User: A histidine sits on a helix of this MarR-family DNA-binding transcriptional regulator, in the site facing a 65-residue minibinder. What surrounds it?

Target: MVIEKKINTASVNLKSLDPLDHSLELLHFGFRGLTVEADRFLEARGLSRVHHRILYVIARADAISVGELATTLGVSNQALHRPLSHLFEQTLVQYTREPGRHRFKLLALSDAGAALEAEATERERRTLRDAFANTDADGQDAWRRVMLALAEHLN

Starting binder: MSKELEELARSLGWTEEDIEAMREFLKDPEFAGLSEEQQEDAARLASFAKEQGYPVKEFLEDEKQ

Backbone model:
Amino acid sequence: MVIEKKINTASVNLKSLDPLDHSLELLHFGFRGLTVEADRFLEARGLSRVHHRILYVIARADAISVGELATTLGVSNQALHRPLSHLFEQTLVQYTREPGRHRFKLLALSDAGAALEAEATERERRTLRDAFANTDADGQDAWRRVMLALAEHLN
Amino acid sequence: MSKELEELARSLGWTEEDIEAMREFLKDPEFAGLSEEQQEDAARLASFAKEQGYPVKEFLEDEKQ
Repeated sequence: MVIEKKINTASVNLKSLDPLDHSLELLHFGFRGLTVEADRFLEARGLSRVHHRILYVIARADAISVGELATTLGVSNQALHRPLSHLFEQTLVQYTREPGRHRFKLLALSDAGAALEAEATERERRTLRDAFANTDADGQDAWRRVMLALAEHLN
Repeated sequence: MSKELEELARSLGWTEEDIEAMREFLKDPEFAGLSEEQQEDAARLASFAKEQGYPVKEFLEDEKQ
């Protein structure tokens, strides 16, 4: 919780004086701020952030299996069954056919799914663009370096 | 395989071959512990794959990988 403004009205002293603790809080609240508009857009359509993550990965993959999708998202195949069923029900995803084979193992977005993914992601892109306007190219590069360093701990 | 799951599968248009594939899948120790809700989720997703020409057996085999 970003508390400095609310702390002026609350007794919680988060020690914004400790820069690392402040940075940890900013990571949490920054992510929430980045995703809130896309989440609202999806919620109005009976979908949630997990659906956005699924659509996002499928949109950028060159055909992806359920197993590959699960690995990318860090979840089990079983955890994807319900959200994928919701996306199929809304005709946002479909299976594709491999050339020369009769098995439809791979996921793709429908035209409607691609449009919806783009709308959700554009909301996040606008928010990030607005945030980046508070710095210059060097600041943006530094942010990307820090985020990359954090993400490398997933390996 | 519960009678409730079998009834769901038949309502989704599964053949006897499809139902047998699910029975065999649930005998696998890795998947024998799925809750009824998880089993229903898998069946509904497999049904969407089946509608698009992707046999239930092949869907379930992919789940083992």

Model: That is the target's His81. Nearby in helices are Arg82, Leu84, Ser85 and Phe88, while a strand carries Tyr95 and loops carry Arg97, Phe104 and Lys105. Residues numbered up to 65 here are the binder's, and higher ones the target's. Every structure and binding effect described is computed, not measured.

User: The starting binder is the current lead. Its Phe59, in helix 4, only grazes the target's His81 and Tyr95. What does F59G do?

Model: It is predicted to be deleterious, and the mutant has no reliable placement on the target. Glycine may loosen the helix or remove packing within the binder.

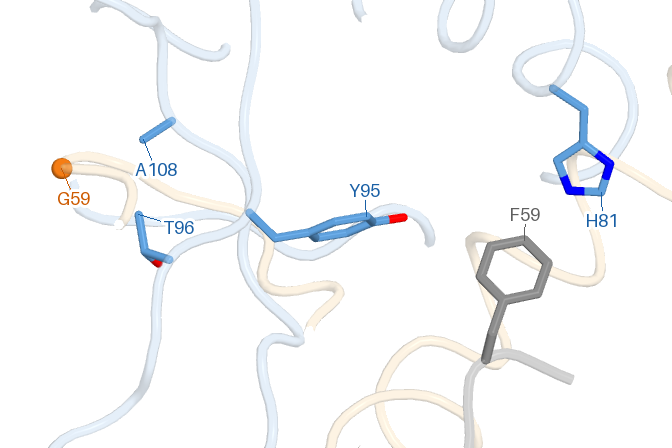
F59G overlaid on the earlier pose near His81 and Tyr95, with the old side chain gray, the new one orange and target residues blue. The close-ups each come from a single predicted structure, whose polar contacts are dashed; a bond that most other predictions lack is treated as absent in the text.

User: In helix 3, Asp41 forms a salt bridge with the target's Arg82, and Gln52 hydrogen-bonds to the Tyr95 backbone. How about D41N/Q52H?

Model: The pair is predicted to be deleterious, leaving the binding mode uncertain. Asparagine lacks the charge and histidine changes the hydrogen-bond geometry, so either could be responsible.

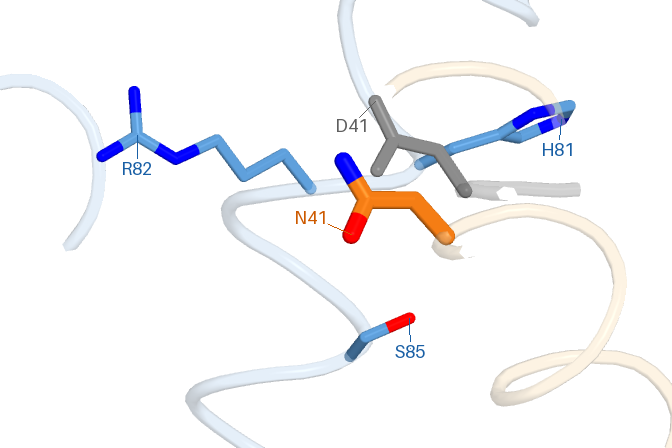
D41N beside the target's His81, Arg82 and Ser85.

User: Gly53, in a binder loop, has no lasting target contact. And G53L?

Model: That is predicted to be deleterious, with no dependable pose. Contacts don't explain it, though the loop may need a backbone shape that glycine adopts easily.

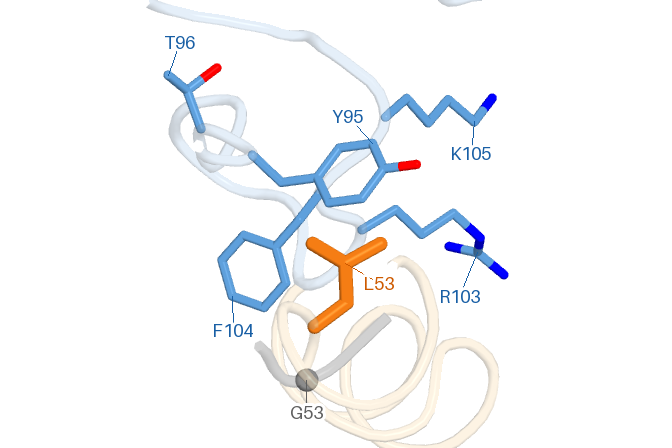
G53L laid onto the earlier pose near the target's Tyr95, Thr96 and Lys105.

User: Glu63 in helix 4 hydrogen-bonds to the target's His81. What happens with E63R?

Model: The reversal is predicted to be deleterious, and the complex becomes uncertain. Arginine probably cannot stand in for a carboxylate accepting a hydrogen bond from histidine.

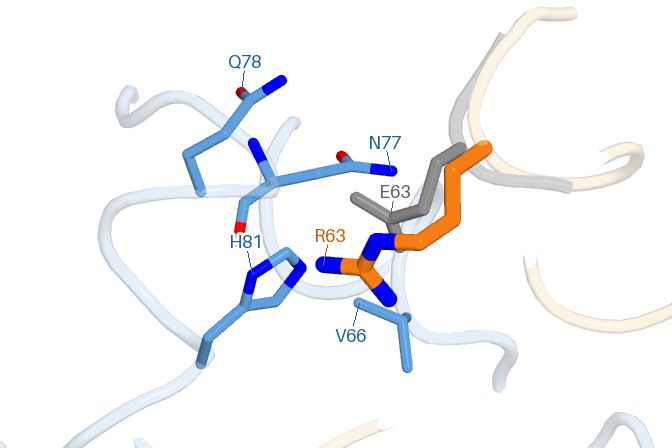
E63R superimposed on the earlier pose by the target's Asn77 and His81.

User: What about D41Y, replacing the aspartate paired with Arg82?

Model: It is predicted to be deleterious and yields no trustworthy pose. A bulky, neutral ring presumably serves the target's arginine less well than a compact acid.

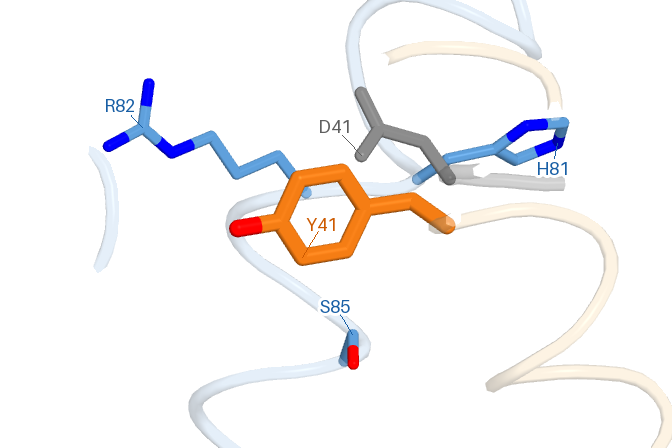
D41Y near the target's His81, Arg82 and Ser85.

User: Leu45 in helix 3 rests against the target's His81, Leu84 and Phe88. How does L45T fare?

Model: Threonine is predicted to be deleterious, with the binder's position unresolved. It is shorter and more polar, so it likely covers this largely hydrophobic patch poorly.

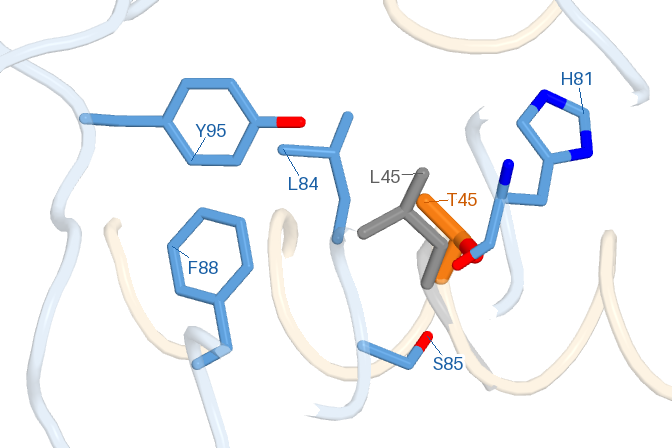
L45T overlaid on the earlier pose at the target's His81, Leu84 and Phe88.

User: F59Y/E63N changes both the ring that brushes Tyr95 and the acid bonded to His81. What results?

Model: Together they are predicted to be deleterious, and no convincing pose emerges. The added hydroxyl or the shorter, uncharged residue 63 could be the cause.

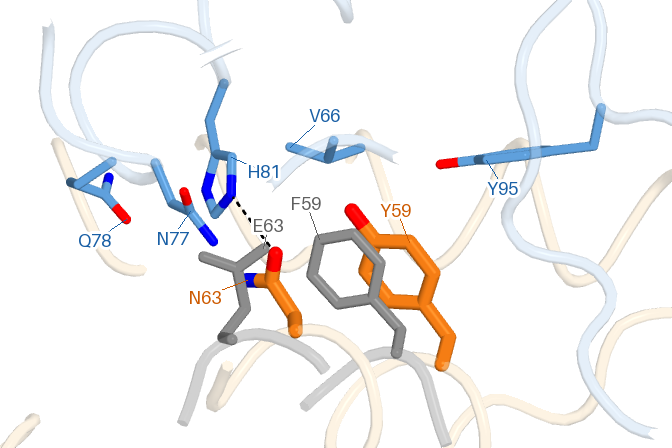
F59Y/E63N near the target's Asn77, His81 and Tyr95.

User: And L45Q, at the leucine against His81, Leu84 and Phe88?

Model: This mutant is predicted to be deleterious and has no settled pose. Glutamine has the reach, but burying its amide against nonpolar side chains is probably costly.

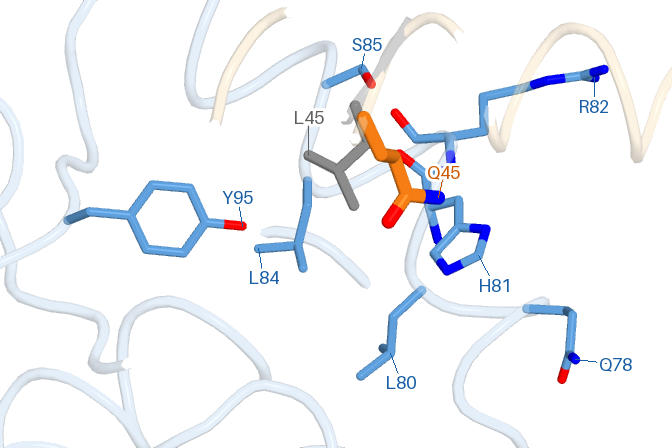
L45Q laid onto the earlier pose by the target's His81, Leu84 and Ser85.

User: L45I puts leucine's isomer on that same patch. What then?

Model: It is predicted to be deleterious, again without a reliable pose. Isoleucine branches closer to the backbone, which suggests that shape matters here as well as hydrophobicity.

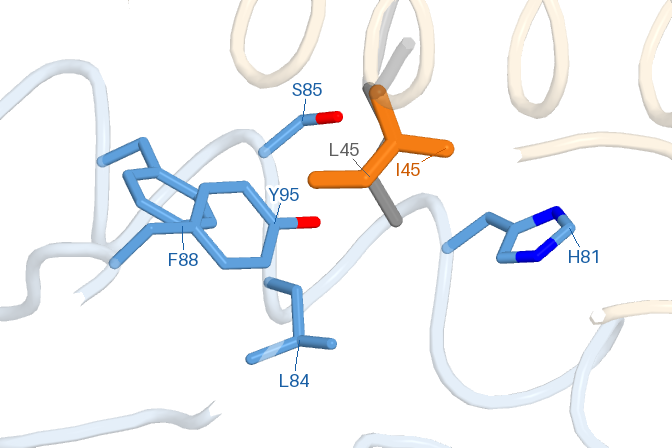
L45I facing the target's His81, Leu84 and Phe88.

User: Asp62 in helix 4 makes only glancing contact with the target's Lys105. What does D62E do?

Model: It is predicted to be beneficial and becomes the current lead. Glu62 lies against Phe104 and Lys105, forms a salt bridge with Lys105 and hydrogen-bonds to its backbone. The binder's Ala49 also gains contact with Lys105. The extra methylene likely brings the acid within reach of this loop.

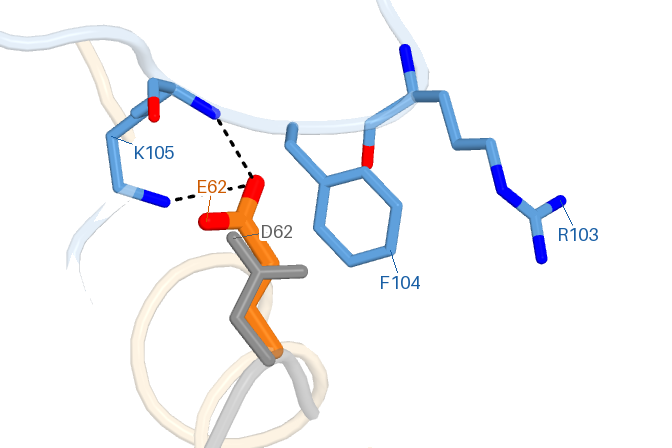
D62E beside the target's Arg103, Phe104 and Lys105.

User: Leu34, in a binder loop, leans on the target's Gln78. How about L34E?

Model: The substitution is predicted to be deleterious. Glu34 keeps that contact and adds a hydrogen bond to Gln78, but Glu62 leaves Phe104, and a hydrogen bond from the lead's Leu45 backbone to the target's Ser85 disappears. The local gain may shift the binder at a greater cost elsewhere.

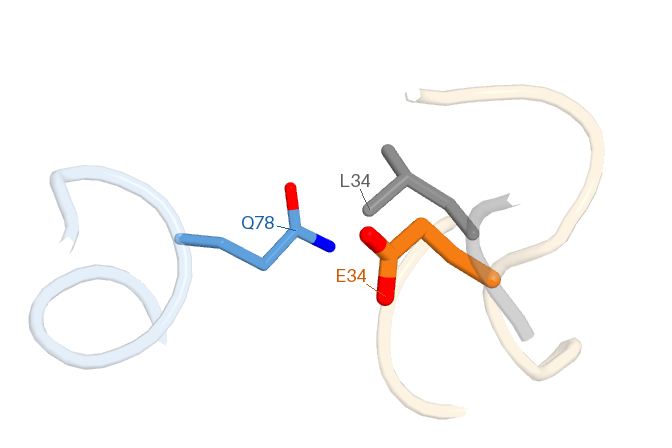
L34E next to the target's Gln78.

User: Phe48 in helix 3 covers the target's Ser85, Phe88 and Glu89. What about F48H?

Model: Histidine is predicted to be beneficial, so the current lead now carries F48H and D62E. It touches the same residues, so contacts alone don't explain the gain. A smaller, polar ring may better suit a surface mixing an aromatic with serine and glutamate.

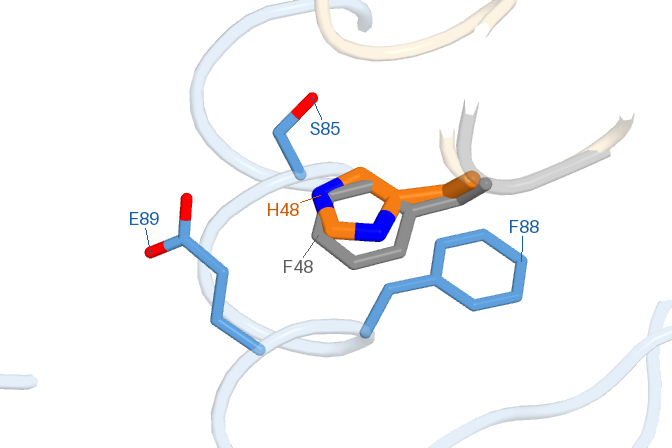
F48H against the target's Ser85, Phe88 and Glu89.

User: What does E63T do to the glutamate bonded to His81?

Model: It is predicted to be strongly deleterious, and the pose becomes uncertain. Threonine is probably too short to reach the histidine. Like arginine and asparagine, it also lacks the negative charge.

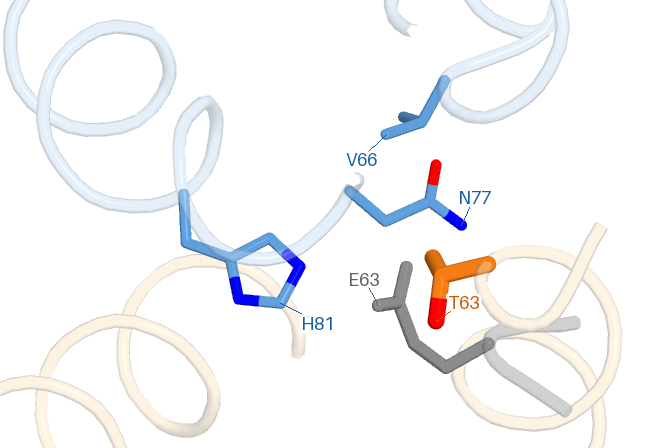
E63T near the target's Val66, Asn77 and His81.

User: Leu45 now contacts His81, Leu84 and Phe88, with its backbone bonded to Ser85. And L45G?

Model: Glycine is predicted to be strongly deleterious. It retains only a faint contact with Ser85, likely leaving the hydrophobic patch unfilled and helix 3 less stable.

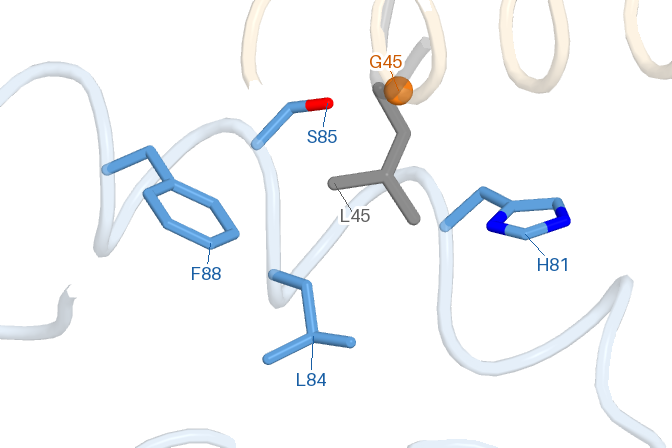
L45G by the target's His81, Leu84, Ser85 and Phe88.

User: Ser11 in helix 1 has no regular target contact. Tyr54, in a loop, lies against the target's Tyr95 and Lys105 and hydrogen-bonds to the Thr96 backbone. How does S11E/Y54F fare?

Model: The pair is predicted to be beneficial, and both join the current lead. Glu11 still has no steady contact. Phe54 gives up the hydrogen bond but touches Arg97 as well as Tyr95 and Lys105. The binder's Glu58 gains a salt bridge with Arg97, and Glu63 a hydrogen bond to Asn77. Losing the hydroxyl may let the ring settle differently, but neither substitution can be credited alone.

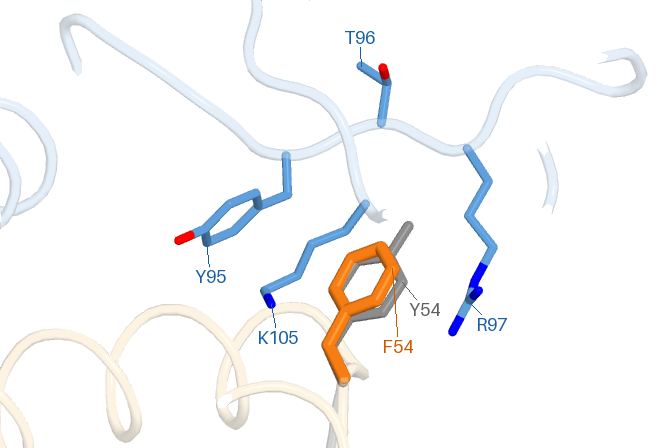
Y54F among the target's Tyr95, Thr96, Arg97 and Lys105.

User: Ala42 in helix 3 just skims the target's His81. What happens with A42D?

Model: It is predicted to be strongly deleterious. Asp42 hydrogen-bonds to His81, and the binder's Gln38 gains contact and a backbone hydrogen bond with Gln78, but Glu63 loses its bond to Asn77. A second acid beside His81 may compete with Glu63 or be costly to bury.

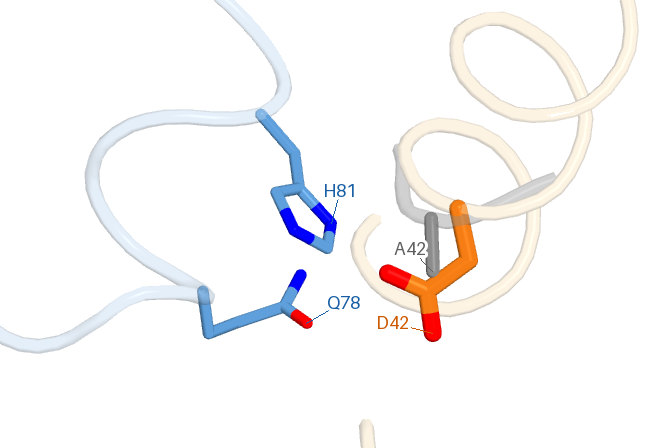
A42D near the target's Gln78 and His81.

User: D41E/L45F enlarges both the acid paired with Arg82 and the leucine on His81, Leu84 and Phe88. What follows?

Model: The combination is predicted to be strongly deleterious. Glu41 keeps the salt bridge, and Phe45 adds the target's Val66 to its contacts but loses the backbone bond to Ser85. Gln38 meets Gln78, and Gln52 trades packing on Gln94 for Tyr95. Glu37 stops packing against Arg82, and the Glu58 bridge to Arg97 breaks. Added bulk may displace helix 3, though the two effects cannot be separated.

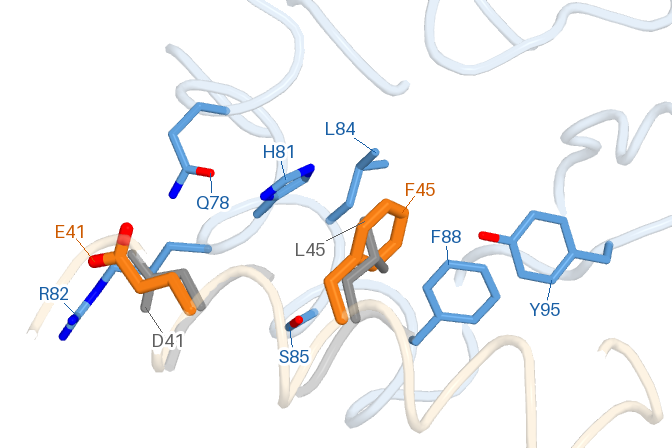
D41E/L45F by the target's His81, Arg82, Leu84 and Phe88.

User: His48 now touches Ser85 and Phe88, while Glu62 engages Phe104 and Lys105. What about H48Y/E62R?

Model: This mutant is predicted to be strongly deleterious, with no credible pose. Arginine would put a positive charge beside the target's Lys105, and tyrosine may be too large at 48. Either or both could matter.

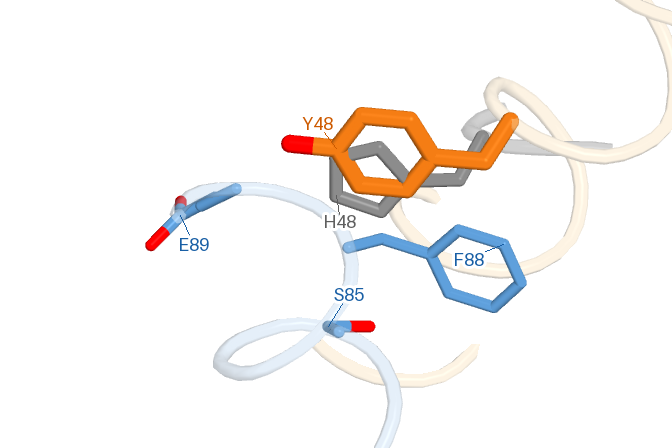
H48Y near the target's Ser85, Phe88 and Glu89.

User: And H48L, replacing the ring that lies on Ser85 and Phe88?

Model: Leucine is predicted to be deleterious. It touches only Ser85, Gln52 moves its packing from Gln94 to Phe88, and the Leu45 backbone bond to Ser85 is lost. A compact, flat ring seems to fit this spot better.

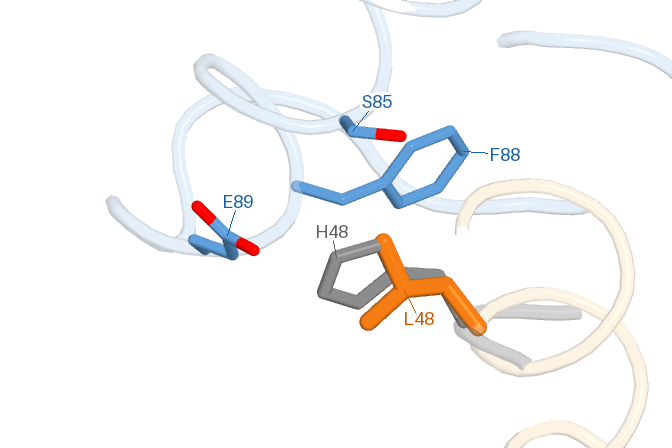
H48L beside the target's Ser85, Phe88 and Glu89.

User: Which design comes out best?

Model: The one carrying S11E/F48H/Y54F/D62E. It is predicted to be far better than the start, and its interface is modelled with confidence.

Final binder: MSKELEELARELGWTEEDIEAMREFLKDPEFAGLSEEQQEDAARLASHAKEQGFPVKEFLEEEKQ

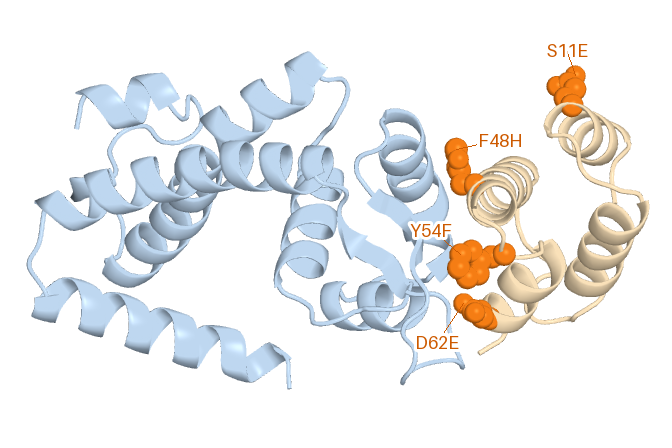
The final complex, with the target pale blue, the binder pale orange and side chains that differ from the start as orange spheres.

User: What does this target want from a binder?

Model: The predictions favor leucine at binder position 45, against the target's His81, Leu84 and Phe88, with a small polar ring, histidine, at 48. Phe54, favored together with Glu11, lies on Tyr95, Arg97 and Lys105. Ala49 also meets Tyr95 and Lys105, Gln52 bonds to the Tyr95 backbone, and Leu34 rests on Gln78.

Around these, the favored design places acids of suitable reach: Glu37 and Asp41 for Arg82, Glu58 for Arg97, Glu62 for Lys105, and Glu63 for His81 and Asn77.

The predictions argue against shrinking, reshaping or adding polarity to Leu45, removing the acids at 41 and 63, and replacing Gly53 with leucine or Phe59 with glycine. They also disfavor new acids at 34 and 42, where an added hydrogen bond comes with losses elsewhere in the interface.